Mutational analysis of a nanobody designed against a RelE/ParE family toxin

The target is a RelE/ParE family toxin of a type II toxin-antitoxin system from Bacteroidota.

Target sequence: MIVSFGHKGLKSFFEKGDSKRLNSSHVEKIRNILARLSSAKDLRDMNYPGSNLHPLKKPPFRGFYSVNVSGNYRIVFRFENGDAYDVDYLDTH

Starting nanobody, numbered sequentially along the chain: QVQLVESGGALVQPGGSLRLSCAASGFTVDEYSMRWYRQAPGKEREWVAGMFADGGRTSYEDSVKGRFTISRDDARNTVYLQMNSLKPEDTAVYYCNVNVRRNYWGQGTQVTVSS

Modelled complex:
Amino acid sequence: MIVSFGHKGLKSFFEKGDSKRLNSSHVEKIRNILARLSSAKDLRDMNYPGSNLHPLKKPPFRGFYSVNVSGNYRIVFRFENGDAYDVDYLDTH
Amino acid sequence: QVQLVESGGALVQPGGSLRLSCAASGFTVDEYSMRWYRQAPGKEREWVAGMFADGGRTSYEDSVKGRFTISRDDARNTVYLQMNSLKPEDTAVYYCNVNVRRNYWGQGTQVTVSS
């Protein structure tokens, strides 16, 4: 279950389908990522083809995981006991 | 449209205090995680403190824990960094940061701690 967001654009999209605060070319990919994350029971559920799931080692995201959206964009999150926290949408450049 | 403007940087003596401000426009400061970074001359920019959007949970780099406090004023749409017990190694340009559709930075504000 997704418990919290670091980004209102993701929250509005997940809760209300409002994509206006997301890059339009990423909307379908983000929809699929959030659906997987919401239903994930185990972190391994996020290790699907093309996700490039990996832990982040540097602050401020130490203890977070990352999956690819497109290009330099990522969805990052903490994951504990089947719940996702502080889910965020980042431009890493 | 998104804009961040830092202010409050000054010259202070070791042991002194400063409060930095980050005035935001184009979004409200409770909608996105807000972060402070700093960059000393010849060094890479490093993260200092952060405040998460949901719940306002805060986190700090180890060397500033207990001395620095991040806070926000939703009515003024401003994020603050209260810096206490300042040391010479805190000398840097301090930057405010947010990710919305992309990564945004302010111009920075200079903090100099000098005996």

All structures, and all judgments of whether a mutation strengthens, weakens or maintains binding, are computed rather than measured.

Variant 1 introduces Thr28Asp + Glu31Asp into CDR1 of the starting nanobody. Thr28 has no consistent contact with the target, whereas Glu31 lies against target Lys8, shares a main-chain hydrogen bond with it, and forms salt bridges with both Lys8 and Arg21. Computed binding goes down sharply, and the starting design remains the running best. The variant cannot be placed reliably on the target. Aspartate retains the charge but is one methylene shorter, so it may fail to reach the partners of Glu31, although the two mutations are not separated.

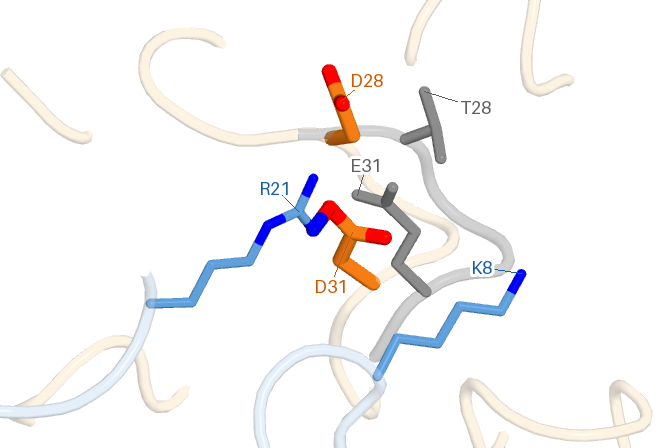
Thr28Asp + Glu31Asp with target Lys8 and Arg21, showing old side chains in gray, new ones in orange and target residues in blue. Dashes in these pictures mark polar contacts in a single prediction; the text counts only contacts that most of the models share.

Variant 2, Tyr32His + Ala53Val, alters a CDR1 residue that rests on target His7 and a CDR2 residue that rests on target Gly6. The pair is computed to be strongly unfavorable and is discarded. No dependable model of the complex emerges. The smaller, more polar histidine may cover this patch poorly, or the branched valine may crowd the target backbone.

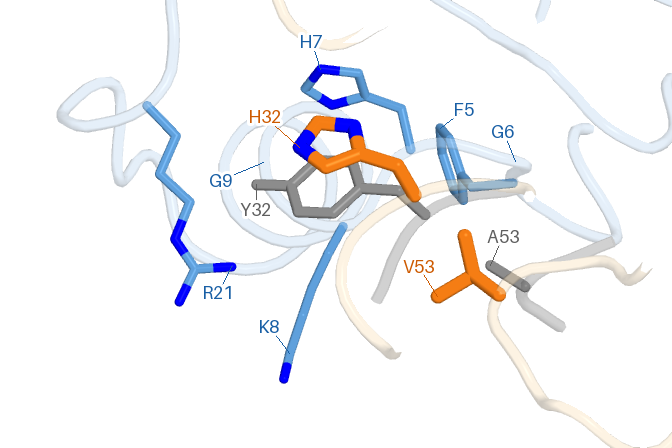
Tyr32His + Ala53Val with target residues Phe5 through Gly9 and Arg21.

Variant 3, Tyr32Phe + Phe52Tyr, removes a hydroxyl from the ring touching target His7 and adds one to the CDR2 ring touching target Phe64 and Asp86. Computed binding goes up, and this variant becomes the running best. Phe32 contacts target Arg21 as well as His7, while Tyr52 keeps only the Asp86 contact. Nearby, binder Gly26 gains a backbone hydrogen bond to Arg21, and binder Asp30 gains a backbone hydrogen bond and a salt bridge to target Lys8. Binder Glu31 loses its bridge to Lys8, and binder Asp54 loses some contact with target Ser4 and Phe5. A better fit of CDR1 against Arg21 is a plausible cause, but this comparison cannot divide the credit between the mutations.

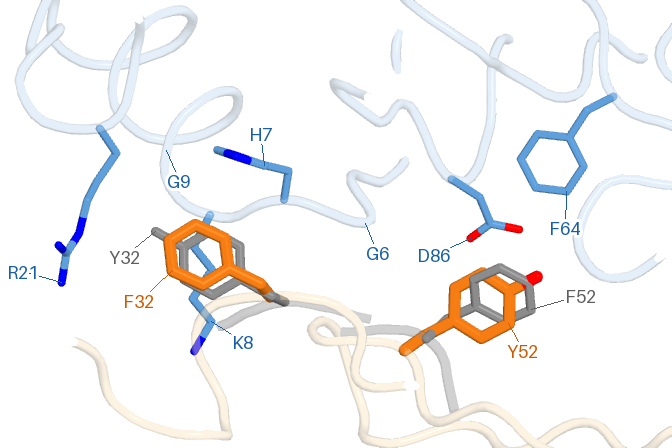
Tyr32Phe + Phe52Tyr with target residues including His7, Arg21, Phe64 and Asp86.

Variant 4, Phe32Tyr, returns the hydroxyl to the ring lying against target His7 and Arg21, with binder Tyr52 left in place. The reversion is computed to be unfavorable, so Phe32 stays. Tyr32 still touches His7 but hydrogen-bonds to Arg21 instead of packing against it. The bonds from binder Gly26 and Asp30 disappear, while binder Asp54 recovers contacts with target Ser4 and Phe5. This result isolates a benefit of phenylalanine and suggests that ring packing on Arg21 is worth more here than a hydrogen bond to it.

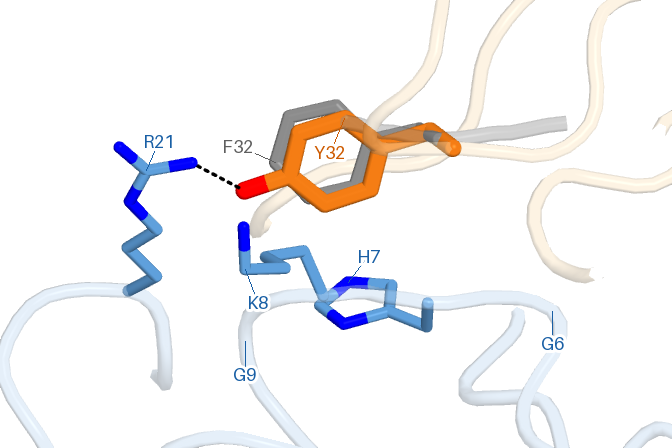
Phe32Tyr with target residues Gly6 through Gly9 and Arg21.

Variant 5 carries Arg35Glu + Asp54Glu. In the running best, Arg35 lies against target Pro60 and Phe61, and Asp54 hydrogen-bonds to the backbone of target Phe5. Computed binding goes down, and neither mutation is kept. Glu35 touches Pro60 but not Phe61, whereas Glu54 preserves the Phe5 bond and reaches target Ser4. Binder Tyr52 gains a hydrogen bond to the Pro60 backbone, but binder Asp30 and Arg101 lose their bonds to target Lys8 and Asn23, respectively. Reduced coverage of Phe61 may contribute, though either mutation could be responsible.

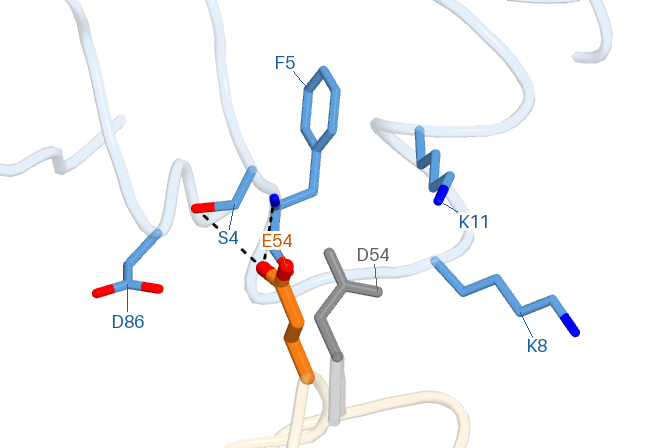
Asp54Glu with target Ser4, Phe5, Lys8, Lys11 and Asp86.

Variant 6, Ala53Trp, puts a large aromatic side chain in place of a small one that touches only target Gly6. It is computed to be unfavorable and is not carried forward. Trp53 spreads over target Gly6, His7, Lys8 and Lys11 and hydrogen-bonds to the Phe5 backbone, and a salt bridge appears between binder Glu44 and target Lys58. However, binder Gly26 and Asp30 release target Arg21 and Lys8. The rigid indole may therefore gain its contacts at the expense of the neighboring CDR1.

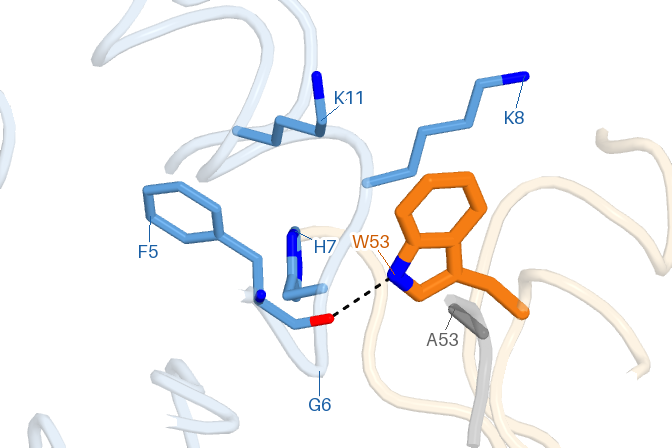
Ala53Trp with target residues Phe5 through Lys8 and Lys11.

Variant 7, Ala53Arg, replaces the same alanine beside target Gly6 with a long, positively charged residue. Computed binding goes up substantially, making this the running best. Arg53 hydrogen-bonds to the backbone of target Phe5 and runs along Gly6, His7 and Lys8, while binder Val100 comes into contact with target Arg21. Binder Asp30 loses its bonds to Lys8, and binder Ser33 its main-chain bond to Gly6, so these appear dispensable. The direct contacts resemble those of tryptophan and do not fully explain the difference. Flexibility may let arginine follow the target loop with less disturbance, consistent with the survival of the bond from binder Gly26 to Arg21.

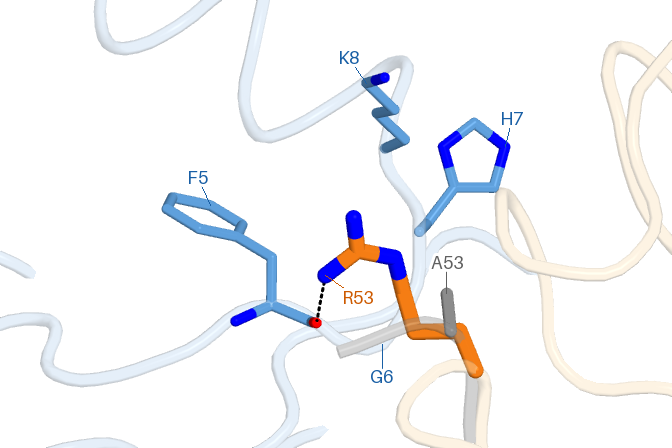
Ala53Arg with target Phe5, Gly6, His7 and Lys8.

Variant 8 applies Phe32Tyr with binder Arg53 present, in a design where Phe32 still contacts target His7 and Arg21. Computed binding goes down, and phenylalanine is retained. Tyr32 keeps the His7 contact and loses that with Arg21. With no contact changes evident elsewhere, this supports the inference that packing on Arg21 matters.

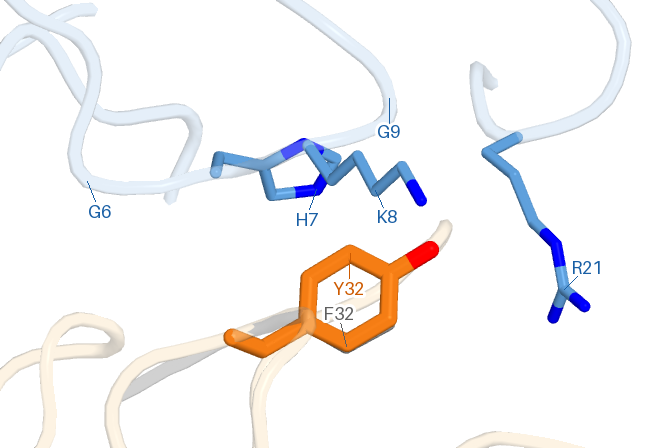
Phe32Tyr with target Gly6, His7, Lys8, Gly9 and Arg21.

Variant 9, Ser33Asn, lengthens a polar CDR1 residue that only grazes target Gly6 and Asp88. The mutation is computed to be favorable and joins the running best. Asn33 settles against Gly6 and hydrogen-bonds to Asp88, which lies on a target strand. The amide probably supplies a donor at a distance that serine cannot comfortably span.

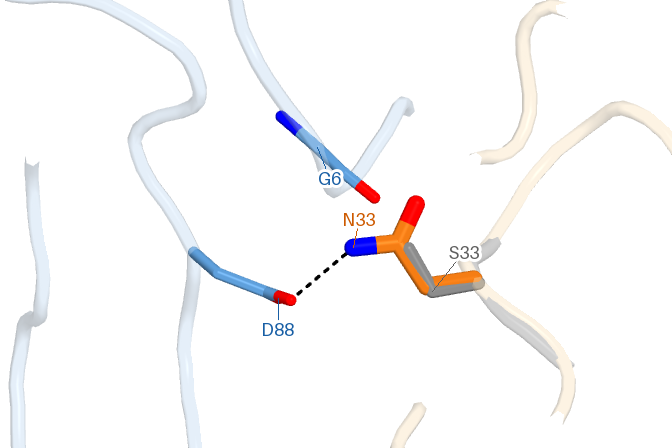
Ser33Asn with target Gly6 and Asp88.

Variant 10, Arg53Glu, reverses the charge of the residue that now bonds to the target Phe5 backbone and rests on Gly6 and Lys8. It is computed to be strongly unfavorable, and Arg53 stays. Glu53 still touches Gly6 and Lys8 but lacks the hydrogen bond. Binder Asp30 re-engages Lys8, while binder Glu31 and Val100 lose their packing on target Lys8 and Arg21, respectively. Although nearby target lysines might seem to invite an acid, glutamate cannot donate a hydrogen bond to a backbone carbonyl, which may account for part of the loss.

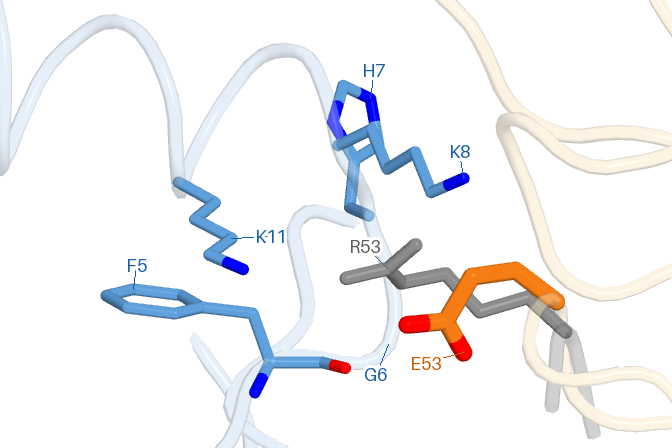
Arg53Glu with target residues Phe5 through Lys8 and Lys11.

Variant 11 carries Glu31Val + Asn99Leu. Glu31 holds target Lys8 through packing and a main-chain bond and pairs with target Arg21; Asn99, in CDR3, touches target Leu90 and hydrogen-bonds to the Asp91 backbone. Computed binding goes down steeply, and the pair is dropped. The nanobody adopts a different pose, in which Val31 has no stable partner and Leu99 merely brushes target Ser38. Replacing both polar side chains with hydrocarbon probably removes interactions that fix the original orientation.

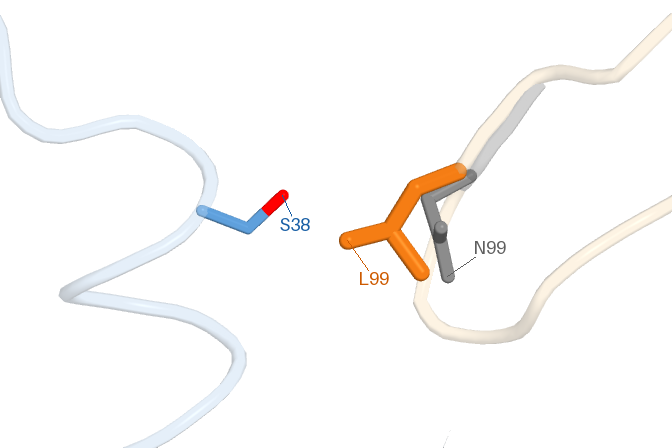
Asn99Leu with target Ser38, shown with the two designs superimposed.

Variant 12, Glu31Ala, truncates the glutamate that engages target Lys8 and Arg21 and changes nothing else. It is computed to be highly unfavorable, leaving the running best unchanged. No well-defined binding mode is obtained. Removing this side chain alone is thus enough to unsettle the modelled complex, most likely through loss of the Arg21 salt bridge and the packing on Lys8.

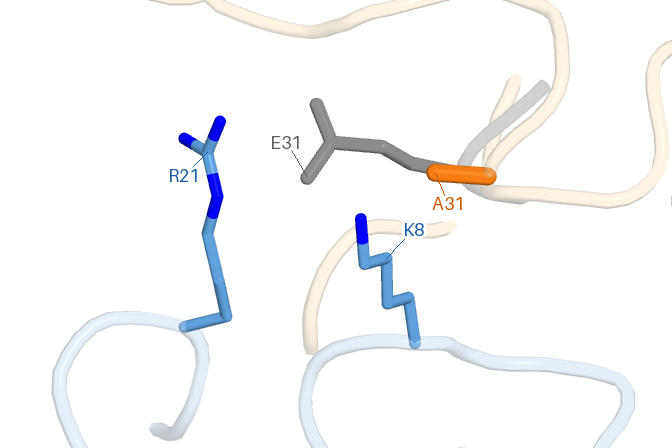
Glu31Ala with target Lys8 and Arg21, shown with the variant overlaid on the earlier design.

Variant 13, Glu31Gly + Asn99Thr, removes the side chain facing target Lys8 and Arg21 and shortens the one facing target Leu90 and Asp91. Computed binding goes down markedly, and both original residues remain. The position of the nanobody is too uncertain to assign contacts. Given the alanine result, losing Glu31 could explain the outcome by itself, so the tolerance of binder position 99 remains unknown.

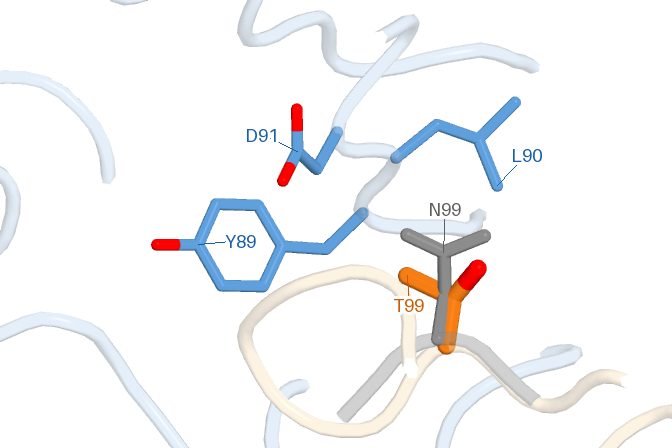
Asn99Thr with target Tyr89, Leu90 and Asp91, shown with the variant overlaid on the earlier design.

Variant 14 is Arg101Tyr, in CDR3. Arg101 hydrogen-bonds to the backbone of target Lys20, lies against Leu22 and the like-charged Arg21, and bonds through its own backbone to target Tyr73. Computed binding is essentially unchanged, and the running best keeps arginine. Tyr101 covers target Arg21, Leu22 and Asn23 and maintains the Tyr73 bond. Relief of charge repulsion and the added packing may offset the lost bond to Lys20.

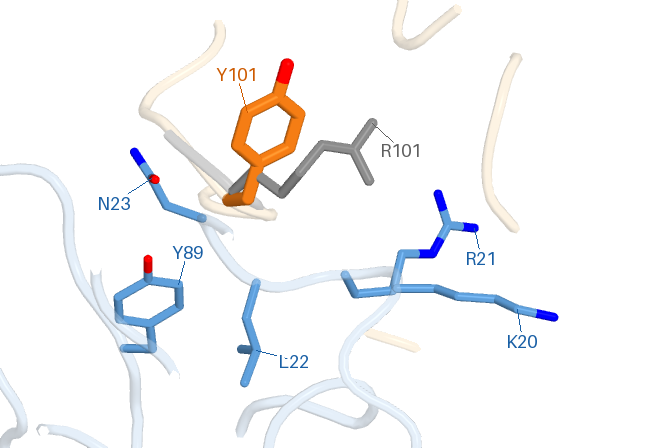
Arg101Tyr with target residues Lys20 through Asn23 and Tyr89.

Variant 15, Arg101Asn + Asn103Ile, shortens the arginine lying along target Lys20 to Leu22 and replaces a CDR3 asparagine that touches target Asp91 and bonds to it through the binder backbone. The combination is computed to be strongly unfavorable and is set aside. The nanobody shifts, leaving Asn101 in marginal contact with target Arg31 and Ile103 against target Phe14. Asparagine may be too small to cover the target loop, or isoleucine may suit the acidic Asp91 poorly; the two effects cannot be distinguished.

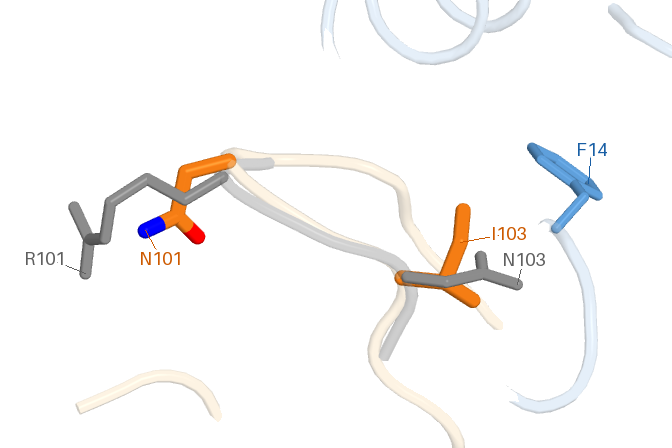
Arg101Asn + Asn103Ile with target Phe14, shown with the two designs superimposed.

Variant 16, Asn33Arg, places a long cationic side chain where asparagine contacts target Gly6 and hydrogen-bonds to Asp88. Computed binding goes down by a wide margin, so Asn33 is kept. The prediction does not settle on a trustworthy complex. Arginine could in principle pair with Asp88, but it is probably too large for the space beside Gly6.

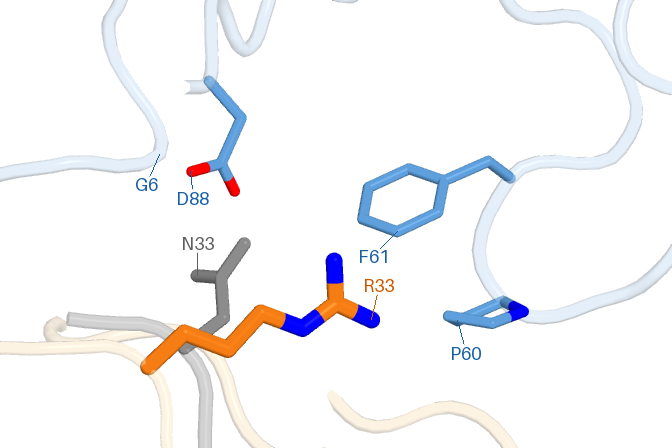
Asn33Arg with target Gly6, Pro60, Phe61 and Asp88.

The best design overall is variant 9, which carries Tyr32Phe + Ser33Asn + Phe52Tyr + Ala53Arg. Its computed binding is far better than that of the starting nanobody, and its interface is predicted with confidence.

Final sequence: QVQLVESGGALVQPGGSLRLSCAASGFTVDEFNMRWYRQAPGKEREWVAGMYRDGGRTSYEDSVKGRFTISRDDARNTVYLQMNSLKPEDTAVYYCNVNVRRNYWGQGTQVTVSS

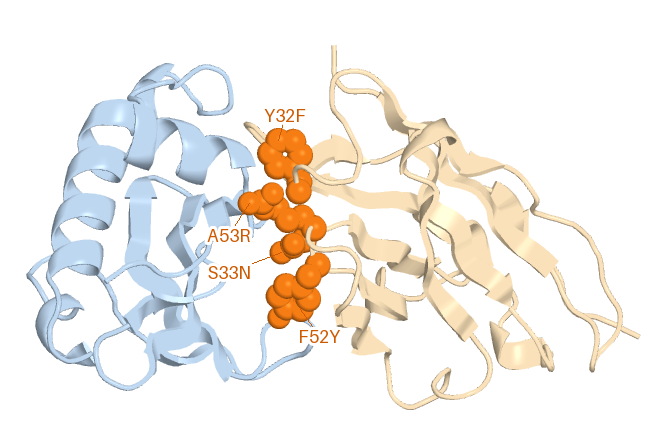
The final complex, with the target in pale blue, the nanobody in pale orange and side chains that differ from the start as orange spheres.

The predictions favor a binder that engages the target segment from Phe5 to Lys8 together with Arg21. In CDR1, they favor glutamate at position 31 to reach Lys8 and Arg21, phenylalanine at 32 to lie against His7 and Arg21, and a compact donor, asparagine, at 33 to meet target Asp88. In CDR2, they favor arginine at 53, which follows the target loop and bonds to its backbone. Binder Tyr52 is carried along without a separately demonstrated benefit. CDR3 covers the target's Lys20 to Leu22 loop and its Leu90 and Asp91, with either arginine or tyrosine serving at position 101. Binder Arg35 and Trp47 cover target Pro59 to Phe61, and binder Arg57 pairs with target Asp86, although their individual contributions are untested.

The predictions disfavor losing the glutamate at binder position 31, a ring hydroxyl at 32, arginine at 33, and tryptophan or glutamate at 53. Replacements of binder Asn99 and Asn103 fare badly but occur only alongside other mutations, so keeping both is a precaution. Overall, the modelled interface appears to reward suitable reach and hydrogen-bonding geometry more than added bulk or simple charge matching.